# Antibody Fv design against a DUF86 domain-containing protein

The target is a DUF86 domain-containing protein from the Bacteroidota/Chlorobiota group.

Target sequence: MSKRSDKLLLEDILEAIESILEYTNDITVEEFFTNKKTKDAVVRNFEIIGEAANKLSRELKENNRQVDWQGIIGFRNVIVHDYFGVDYEVVWNIKNNHLPKLKEEIGRLINKY

Starting Fv, numbered sequentially along each chain: VH: QVQLQESGPGLVAPSQSLSITCTVSGFPLTNYIFNWVRQPPGKGLEWLGMISTDGITAYNSALKSRLSISKDNSKSQVFLKMNSLHTDDTARYYCARGLNLAGGYWGQGTTVTVSS VL: DIVLTQSPASLSASVGETVTITCRASGNIDLRLAWYQQKQGKSPQLLVYYASFLMDGVPSRFSGSGSGTQYSLKINSLQPDDFGSYYCQHTYSEPLTFGGGTKLEIK

Computed backbone of the complex, before any changes:
Amino acid sequence: MSKRSDKLLLEDILEAIESILEYTNDITVEEFFTNKKTKDAVVRNFEIIGEAANKLSRELKENNRQVDWQGIIGFRNVIVHDYFGVDYEVVWNIKNNHLPKLKEEIGRLINKY
Amino acid sequence: QVQLQESGPGLVAPSQSLSITCTVSGFPLTNYIFNWVRQPPGKGLEWLGMISTDGITAYNSALKSRLSISKDNSKSQVFLKMNSLHTDDTARYYCARGLNLAGGYWGQGTTVTVSS
Amino acid sequence: DIVLTQSPASLSASVGETVTITCRASGNIDLRLAWYQQKQGKSPQLLVYYASFLMDGVPSRFSGSGSGTQYSLKINSLQPDDFGSYYCQHTYSEPLTFGGGTKLEIK
Repeated sequence: MSKRSDKLLLEDILEAIESILEYTNDITVEEFFTNKKTKDAVVRNFEIIGEAANKLSRELKENNRQVDWQGIIGFRNVIVHDYFGVDYEVVWNIKNNHLPKLKEEIGRLINKY
Repeated sequence: QVQLQESGPGLVAPSQSLSITCTVSGFPLTNYIFNWVRQPPGKGLEWLGMISTDGITAYNSALKSRLSISKDNSKSQVFLKMNSLHTDDTARYYCARGLNLAGGYWGQGTTVTVSS
Repeated sequence: DIVLTQSPASLSASVGETVTITCRASGNIDLRLAWYQQKQGKSPQLLVYYASFLMDGVPSRFSGSGSGTQYSLKINSLQPDDFGSYYCQHTYSEPLTFGGGTKLEIK
């Protein structure tokens, strides 16, 4: 059984979000597509978010339903298609449209616990 | 800035073949998958098939024997060919750039009428 | 083939109301569901992919949800620009079929 606390898992999530935002700061989507190192680092951090969110207690997730935990846990599955590999446009879309709100929610949860 | 434009024959006789070209601009063709979708007049959407970044194709099983999808990366074009046309093939035909396999960005479509 | 059944087939609502459109799959599609809006005479526009992820530029009053075989699109505080047809599509397995559509009309 994992002994890593919900607070530490939330901090893992926040750190991964901040890394994604940092790595993609001030670049265009086309610059992102052409930089293999950045793409790989971003995808890995999305996987870390999903893994950490999956390990959060059921109780924490049930008490905070304003967060789409199922979507977060499934980030890898959203990004990676078995047949076609990684969809980097989806990666970019999630970074722009979903991560800033998630960052705020995770930060609030860290301060609560 | 992302643009997709379908061009096709307009009117085609039954039993003939249909060829539609999707010309894309504002992005490199090689990084994306593409879908073909049609919509008969007053009806819903019907998925026809797709082509991957590496040129792997998949087709609607009901139409597979009549469909061929291909692309030319150097010309920024994706192609749809359909053989043995029926009047039921009358529709507006769309190409769409994939996002999560769905149609993320669509062309305006081109109408093909199959009639004697 | 997985069949998608949308309901209702048509819906009348007033500006400011909240509406929900449903999409039921004949088999598990494991969140691989997209929602589109199509206005009369225009191309479809993707609103939601992977059940709940909004496309860039789609207002937050749109939301997708669901799991397994049951999925919904919810539109809060309807605006005049929201009237038109809505389609779901699964991306789980070939063929990537669409639902039959829901026509949302102003009343």

All structures and outcomes below are computed predictions, unverified by experiment.

## The heavy loops and light CDR-L2

Note on heavy L101→Q/light Y49→R: predicted binding drops sharply from the starting design. Heavy L101, in CDR-H3, lies against target H81 and F84, while light framework Y49 touches V90 and hydrogen-bonds to N93. The mutant cannot be placed reliably on the target, so neither substitution can be singled out.

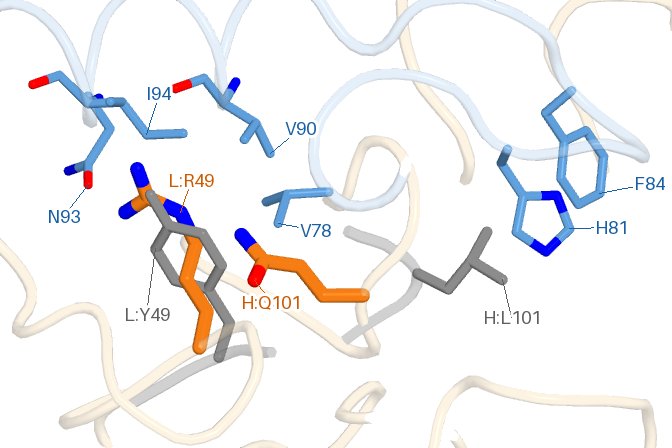
Light Y49→R/heavy L101→Q overlaid on the earlier pose near target H81, F84, V90 and N93, with old side chains gray, new ones orange and target residues blue. Only one of the repeated predictions is pictured each time, with dashes for its possible hydrogen bonds; the discussion ignores those that don't recur across predictions.

Think of heavy I33→Y/L99→Y as a large predicted upgrade. In CDR-H1, Y33 keeps the contact with target F84 and adds a hydrogen bond to D87. In CDR-H3, Y99 stays against target E89 and V90 and takes over the N93 hydrogen bond from light Y49. Longer, hydroxyl-tipped side chains plausibly outweigh the lost contact between heavy I56 and target Y83. This mutant becomes the current lead.

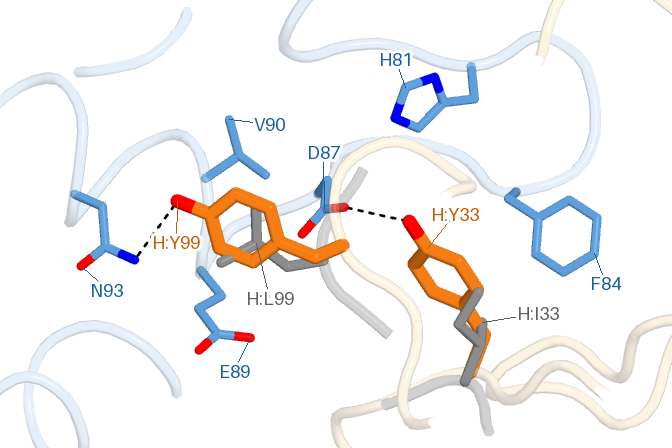
Heavy I33→Y/L99→Y with target F84, D87, E89, V90 and N93.

Heavy S52→I/light F53→Q greatly weakens modelled binding. Heavy 52 meets target F84 either way. Light F53, in CDR-L2, covers a largely hydrophobic patch of target G71, F75, V78, I94 and H98, whereas glutamine only grazes H98. Uncovering that patch is the likelier cause.

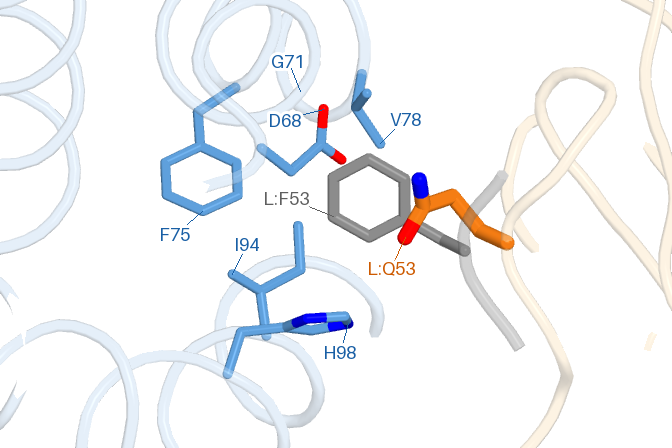
Light F53→Q with target G71, F75, V78, I94 and H98.

Put simply, heavy N100→S/light D56→N/E94→H should leave the binder sticking about as tightly as the current lead. Serine preserves heavy 100's hydrogen bonds to the target V78 backbone and, through its own backbone, to D87. Light N56 now hydrogen-bonds to target N97, and light H94 leans on Y83, both previously faint contacts. The lead is unchanged.

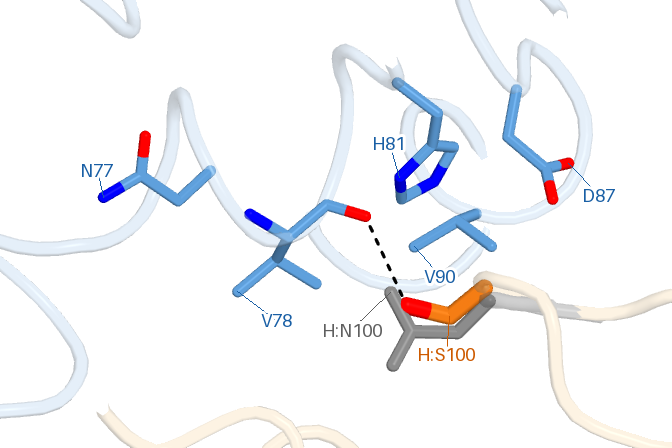
Heavy N100→S with target V78 and D87.

Swapping in heavy Y33→V/Y99→F leaves a weaker predicted binder. Valine falls short of target F84 and D87. Phenylalanine keeps heavy 99's packing but lacks the hydroxyl for target N93, which returns to light Y49. The loss may reflect giving up both tyrosine hydrogen bonds together.

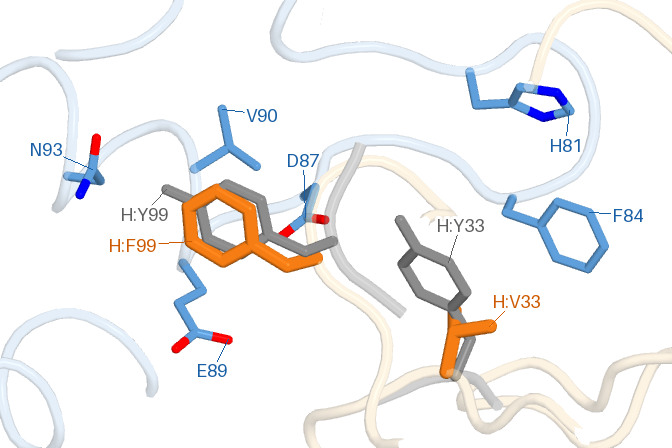
Heavy Y33→V/Y99→F with target F84, D87, E89 and N93.

For heavy N31→M/N100→R/light D56→R, the computed consequence is a loss. Heavy 31 still touches target F33, and light R56 lies closer against N97. Heavy R100 retains its hydrogen bonds and also reaches target N77 and H81. However, heavy Y33 loses its packing with target D87, and heavy Y105 its hydrogen bond to E89, so the added bulk may disturb neighbouring contacts.

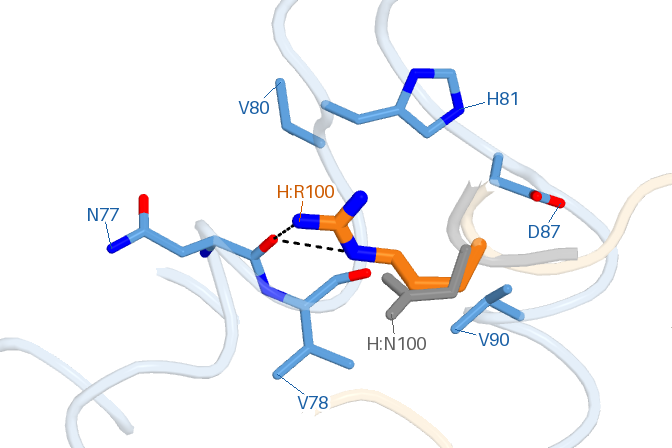
Heavy N100→R with target N77, V78, H81 and D87.

Note on heavy Y99→F/L101→K/light F53→L: predicted binding stays roughly put, and the lead stands. Light Y49 again picks up target N93, and heavy K101 keeps H81 but not F84. Light L53 still covers target V78, I94 and H98, while the light L54 backbone gains a hydrogen bond to H98. A smaller hydrophobic side chain apparently suffices in this setting.

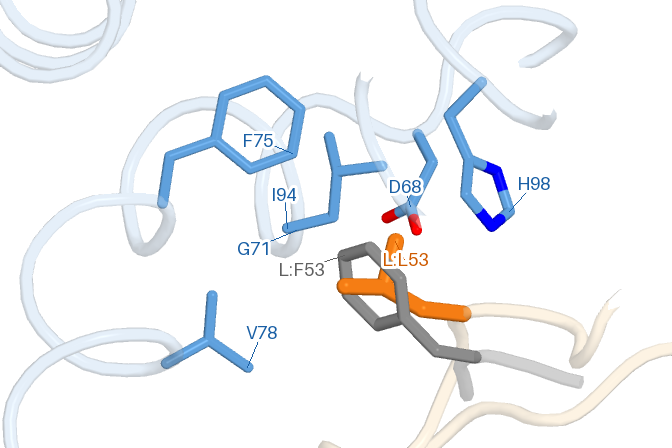
Light F53→L with target V78, I94 and H98.

## The light-chain rim and target E89

Think of light S52→N/E94→F as neutral for modelled binding. Asparagine hydrogen-bonds to target D68, as serine does. In CDR-L3, F94 rests against target Y83 and F84, where glutamate only brushed Y83. The extra aromatic contact brings no evident benefit, and neither substitution is kept.

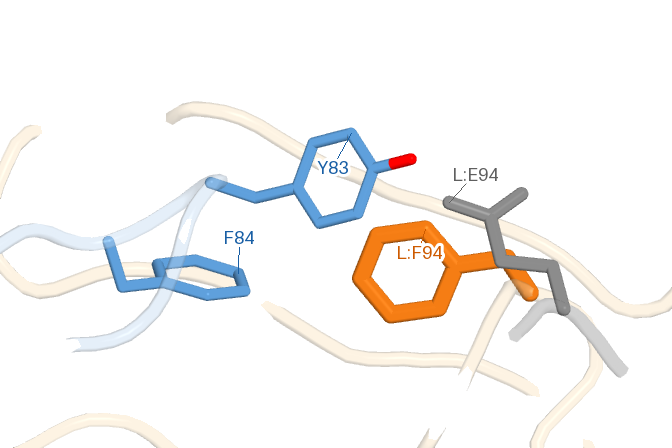
Light E94→F with target Y83 and F84.

Heavy Y32→F/R97→Y/light D56→Y severely weakens predicted binding. Target E89 loses its contact with heavy 32 and its hydrogen bond with heavy Y105, and its salt bridge with heavy R97 becomes a hydrogen bond to tyrosine. Light Y56 only skims target N93 and N97. Stripping the carboxylate of its partners probably explains the fall.

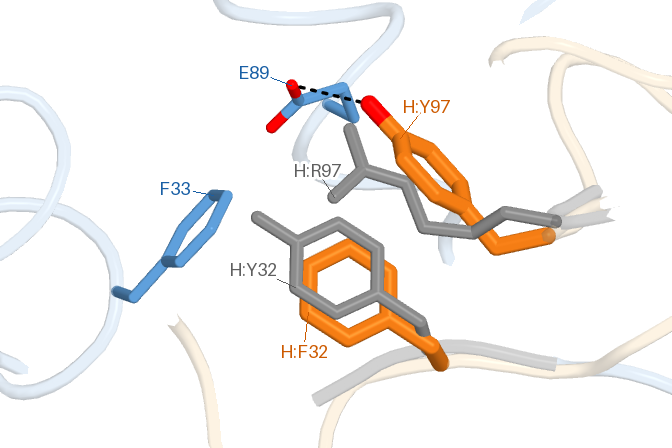
Heavy Y32→F/R97→Y with target F33 and E89.

Put simply, light Y49→S/F53→L/E94→F is expected to make the binder stick far less tightly. Light 49 loses target V78, and light L53 now reaches only H98, though F94 again meets Y83 and F84. Heavy N100's hydrogen bond to target V78 and heavy Y105's to E89 also disappear. Since both other substitutions appeared in neutral mutants, suspicion falls on Y49→S, perhaps because leucine at light 53 needs the neighbouring ring's support.

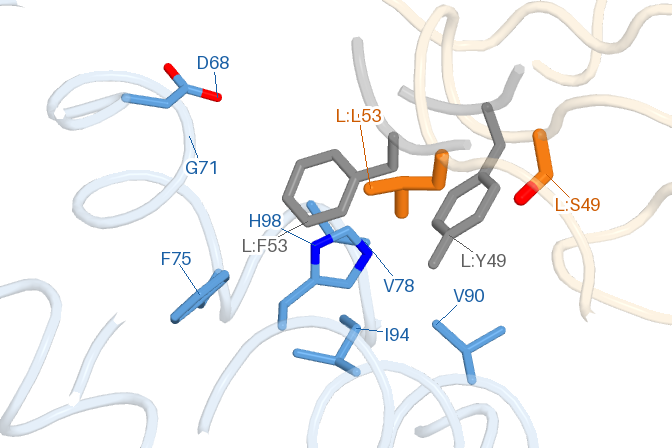
Light Y49→S/F53→L with target V78, I94 and H98.

## Around target N77, D68 and N97

Swapping in heavy N100→S/light R32→Y/L96→Q gives a stronger predicted binder. Heavy S100 keeps the same hydrogen bonds, and light 96 has no stable target contact before or after. In CDR-L1, tyrosine settles against target N77, which arginine hardly reached, and light Y50 gains a hydrogen bond to N77. That is a plausible source of the gain, though no mutant isolates it. All three substitutions enter the current lead.

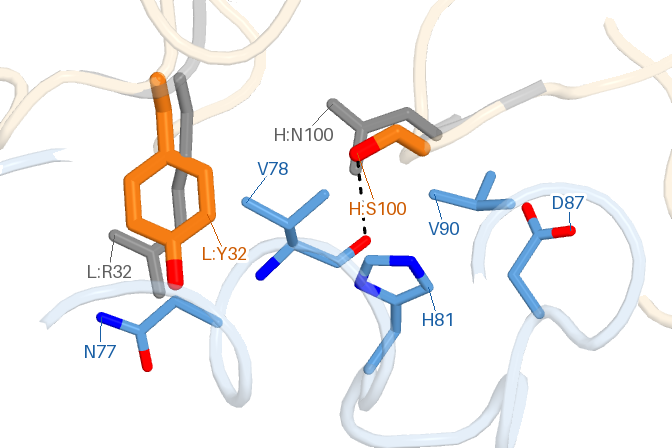
Heavy N100→S/light R32→Y with target N77, V78 and D87.

For light S52→N/D56→N, the computed result is a gain, and both carry forward. Light N52 maintains the hydrogen bond to target D68. Light N56, whose amide can donate as well as accept, hydrogen-bonds to target N93 and N97, where aspartate only grazed N97. Each substitution appeared earlier in a neutral mutant, so the benefit may depend on the pairing or the newer background.

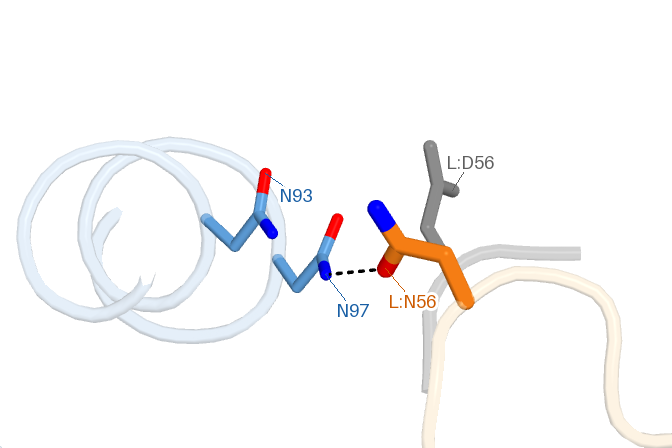
Light D56→N with target N93 and N97.

Note on heavy G98→V/light N52→R: modelled binding hardly moves, so the lead holds. Heavy 98 remains marginal to target D87. Light R52 forms a salt bridge with target D68, hydrogen-bonds to Q70 and touches G71. Losses may offset this: light Y32 leaves target N77, light Y49 leaves V78, and heavy Y33 trades its D87 hydrogen bond for one to the F84 backbone.

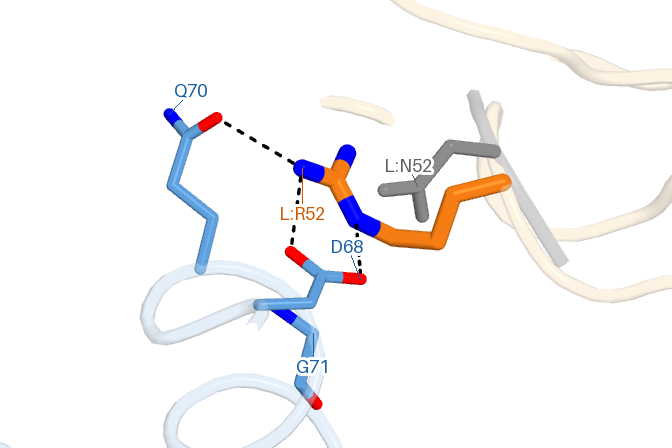
Light N52→R with target D68, Q70 and G71.

Think of heavy Y33→S/light N52→D as roughly neutral in the prediction, and not carried forward. Serine gives up heavy 33's contacts with target H81 and D87, and light D52 replaces a hydrogen bond with a like charge beside target D68. Heavy L101 regains target F84, but the contacts do not really explain this tolerance.

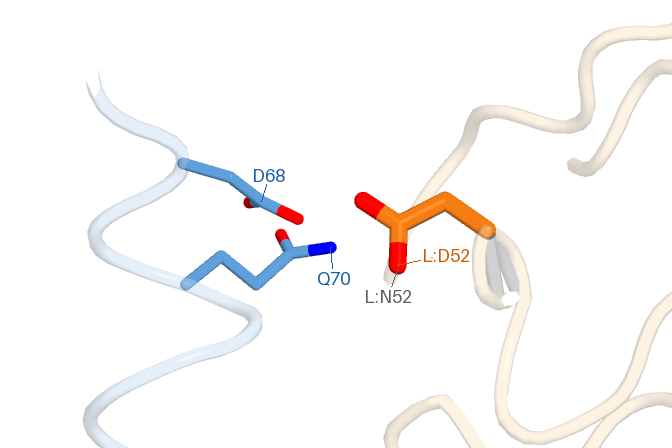
Light N52→D with target D68 and Q70.

## Around target H81 and D87

Heavy Y33→I/S100→N, restoring both starting residues, weakens predicted binding. Isoleucine trades target H81 and D87 for F84, which heavy L101 also touches. Heavy N100 keeps its hydrogen bonds and adds one to target H81. Losing tyrosine alone is an incomplete explanation, given that serine was tolerated. The β-branched shape shared by isoleucine and valine may suit heavy 33 poorly.

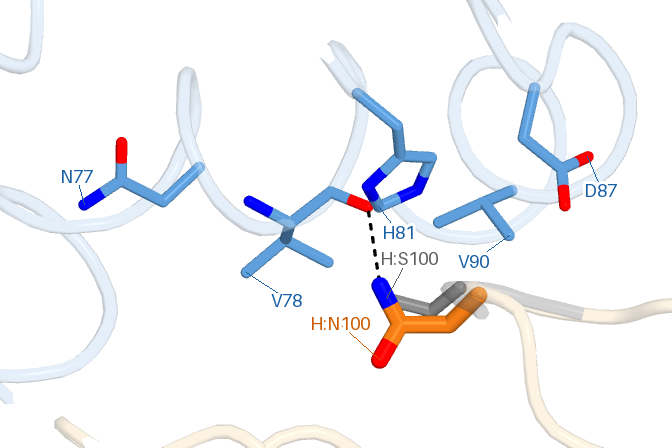
Heavy S100→N with target V78, H81 and D87.

Put simply, heavy G98→D/L101→I is predicted to make the binder stick far less tightly. In the current lead, heavy G98 sits near target D87 and heavy L101 touches H81. The mutant yields no dependable pose. Repulsion from D87 or a reshaped CDR-H3 could be responsible, but there are no contacts to check.

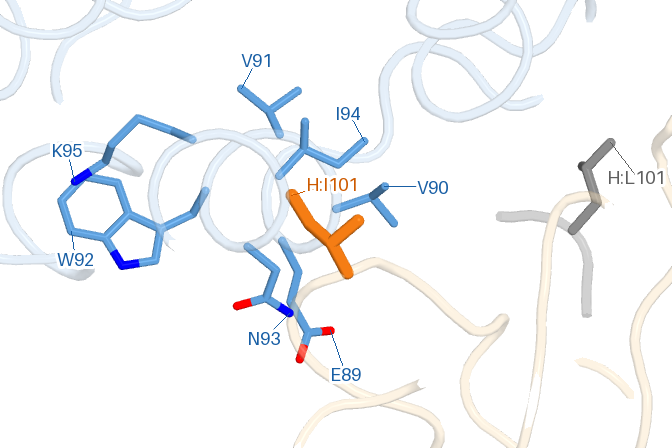
Heavy G98→D/L101→I overlaid on the earlier pose, showing position 101 with target E89 through K95.

## The whole interface

The best design carries heavy I33→Y/L99→Y/N100→S and light R32→Y/S52→N/D56→N/L96→Q. It is predicted to bind far better than the start, with a confidently modelled interface.

Final sequence: VH: QVQLQESGPGLVAPSQSLSITCTVSGFPLTNYYFNWVRQPPGKGLEWLGMISTDGITAYNSALKSRLSISKDNSKSQVFLKMNSLHTDDTARYYCARGYSLAGGYWGQGTTVTVSS VL: DIVLTQSPASLSASVGETVTITCRASGNIDLYLAWYQQKQGKSPQLLVYYANFLMNGVPSRFSGSGSGTQYSLKINSLQPDDFGSYYCQHTYSEPQTFGGGTKLEIK

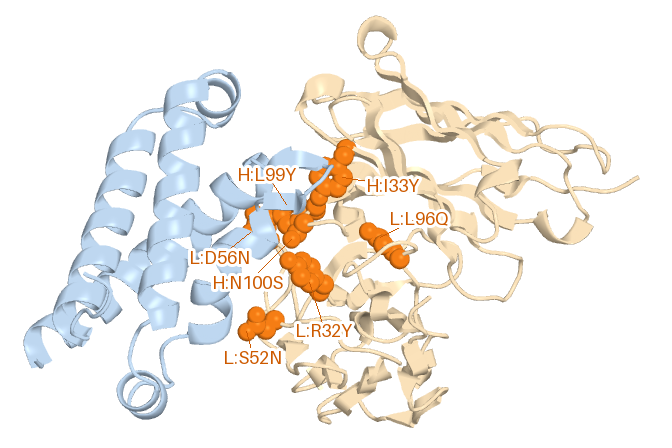
The final complex, with the target pale blue, the binder pale orange and side chains that differ from the start as orange spheres.

The predictions favor hydrophobic cover for the target patch around F75, V78 and I94, supplied by light F53 with light Y49 beside it. They also favor a positive charge at heavy 97 against target E89, supported by heavy Y32, Y99 and Y105.

Around these anchors, they favor tyrosines at heavy 33 and 99 for target D87 and N93, although each is dispensable in some combinations. Light Y32 and Y50 suit target N77, a small polar residue at heavy 100 suits the V78 backbone, and asparagine at light 56 suits N93 and N97. Light 52 tolerates varied polar residues, and added contact at light 94 shows no clear benefit.

The substitutions to avoid, all judged in combination, are those that remove light Y49 or heavy R97, make light 53 polar, or put aspartate at heavy 98, arginine at heavy 100 or a β-branched residue at heavy 33. At heavy 101, leucine is the safer choice over glutamine or isoleucine, and lysine appears tolerated.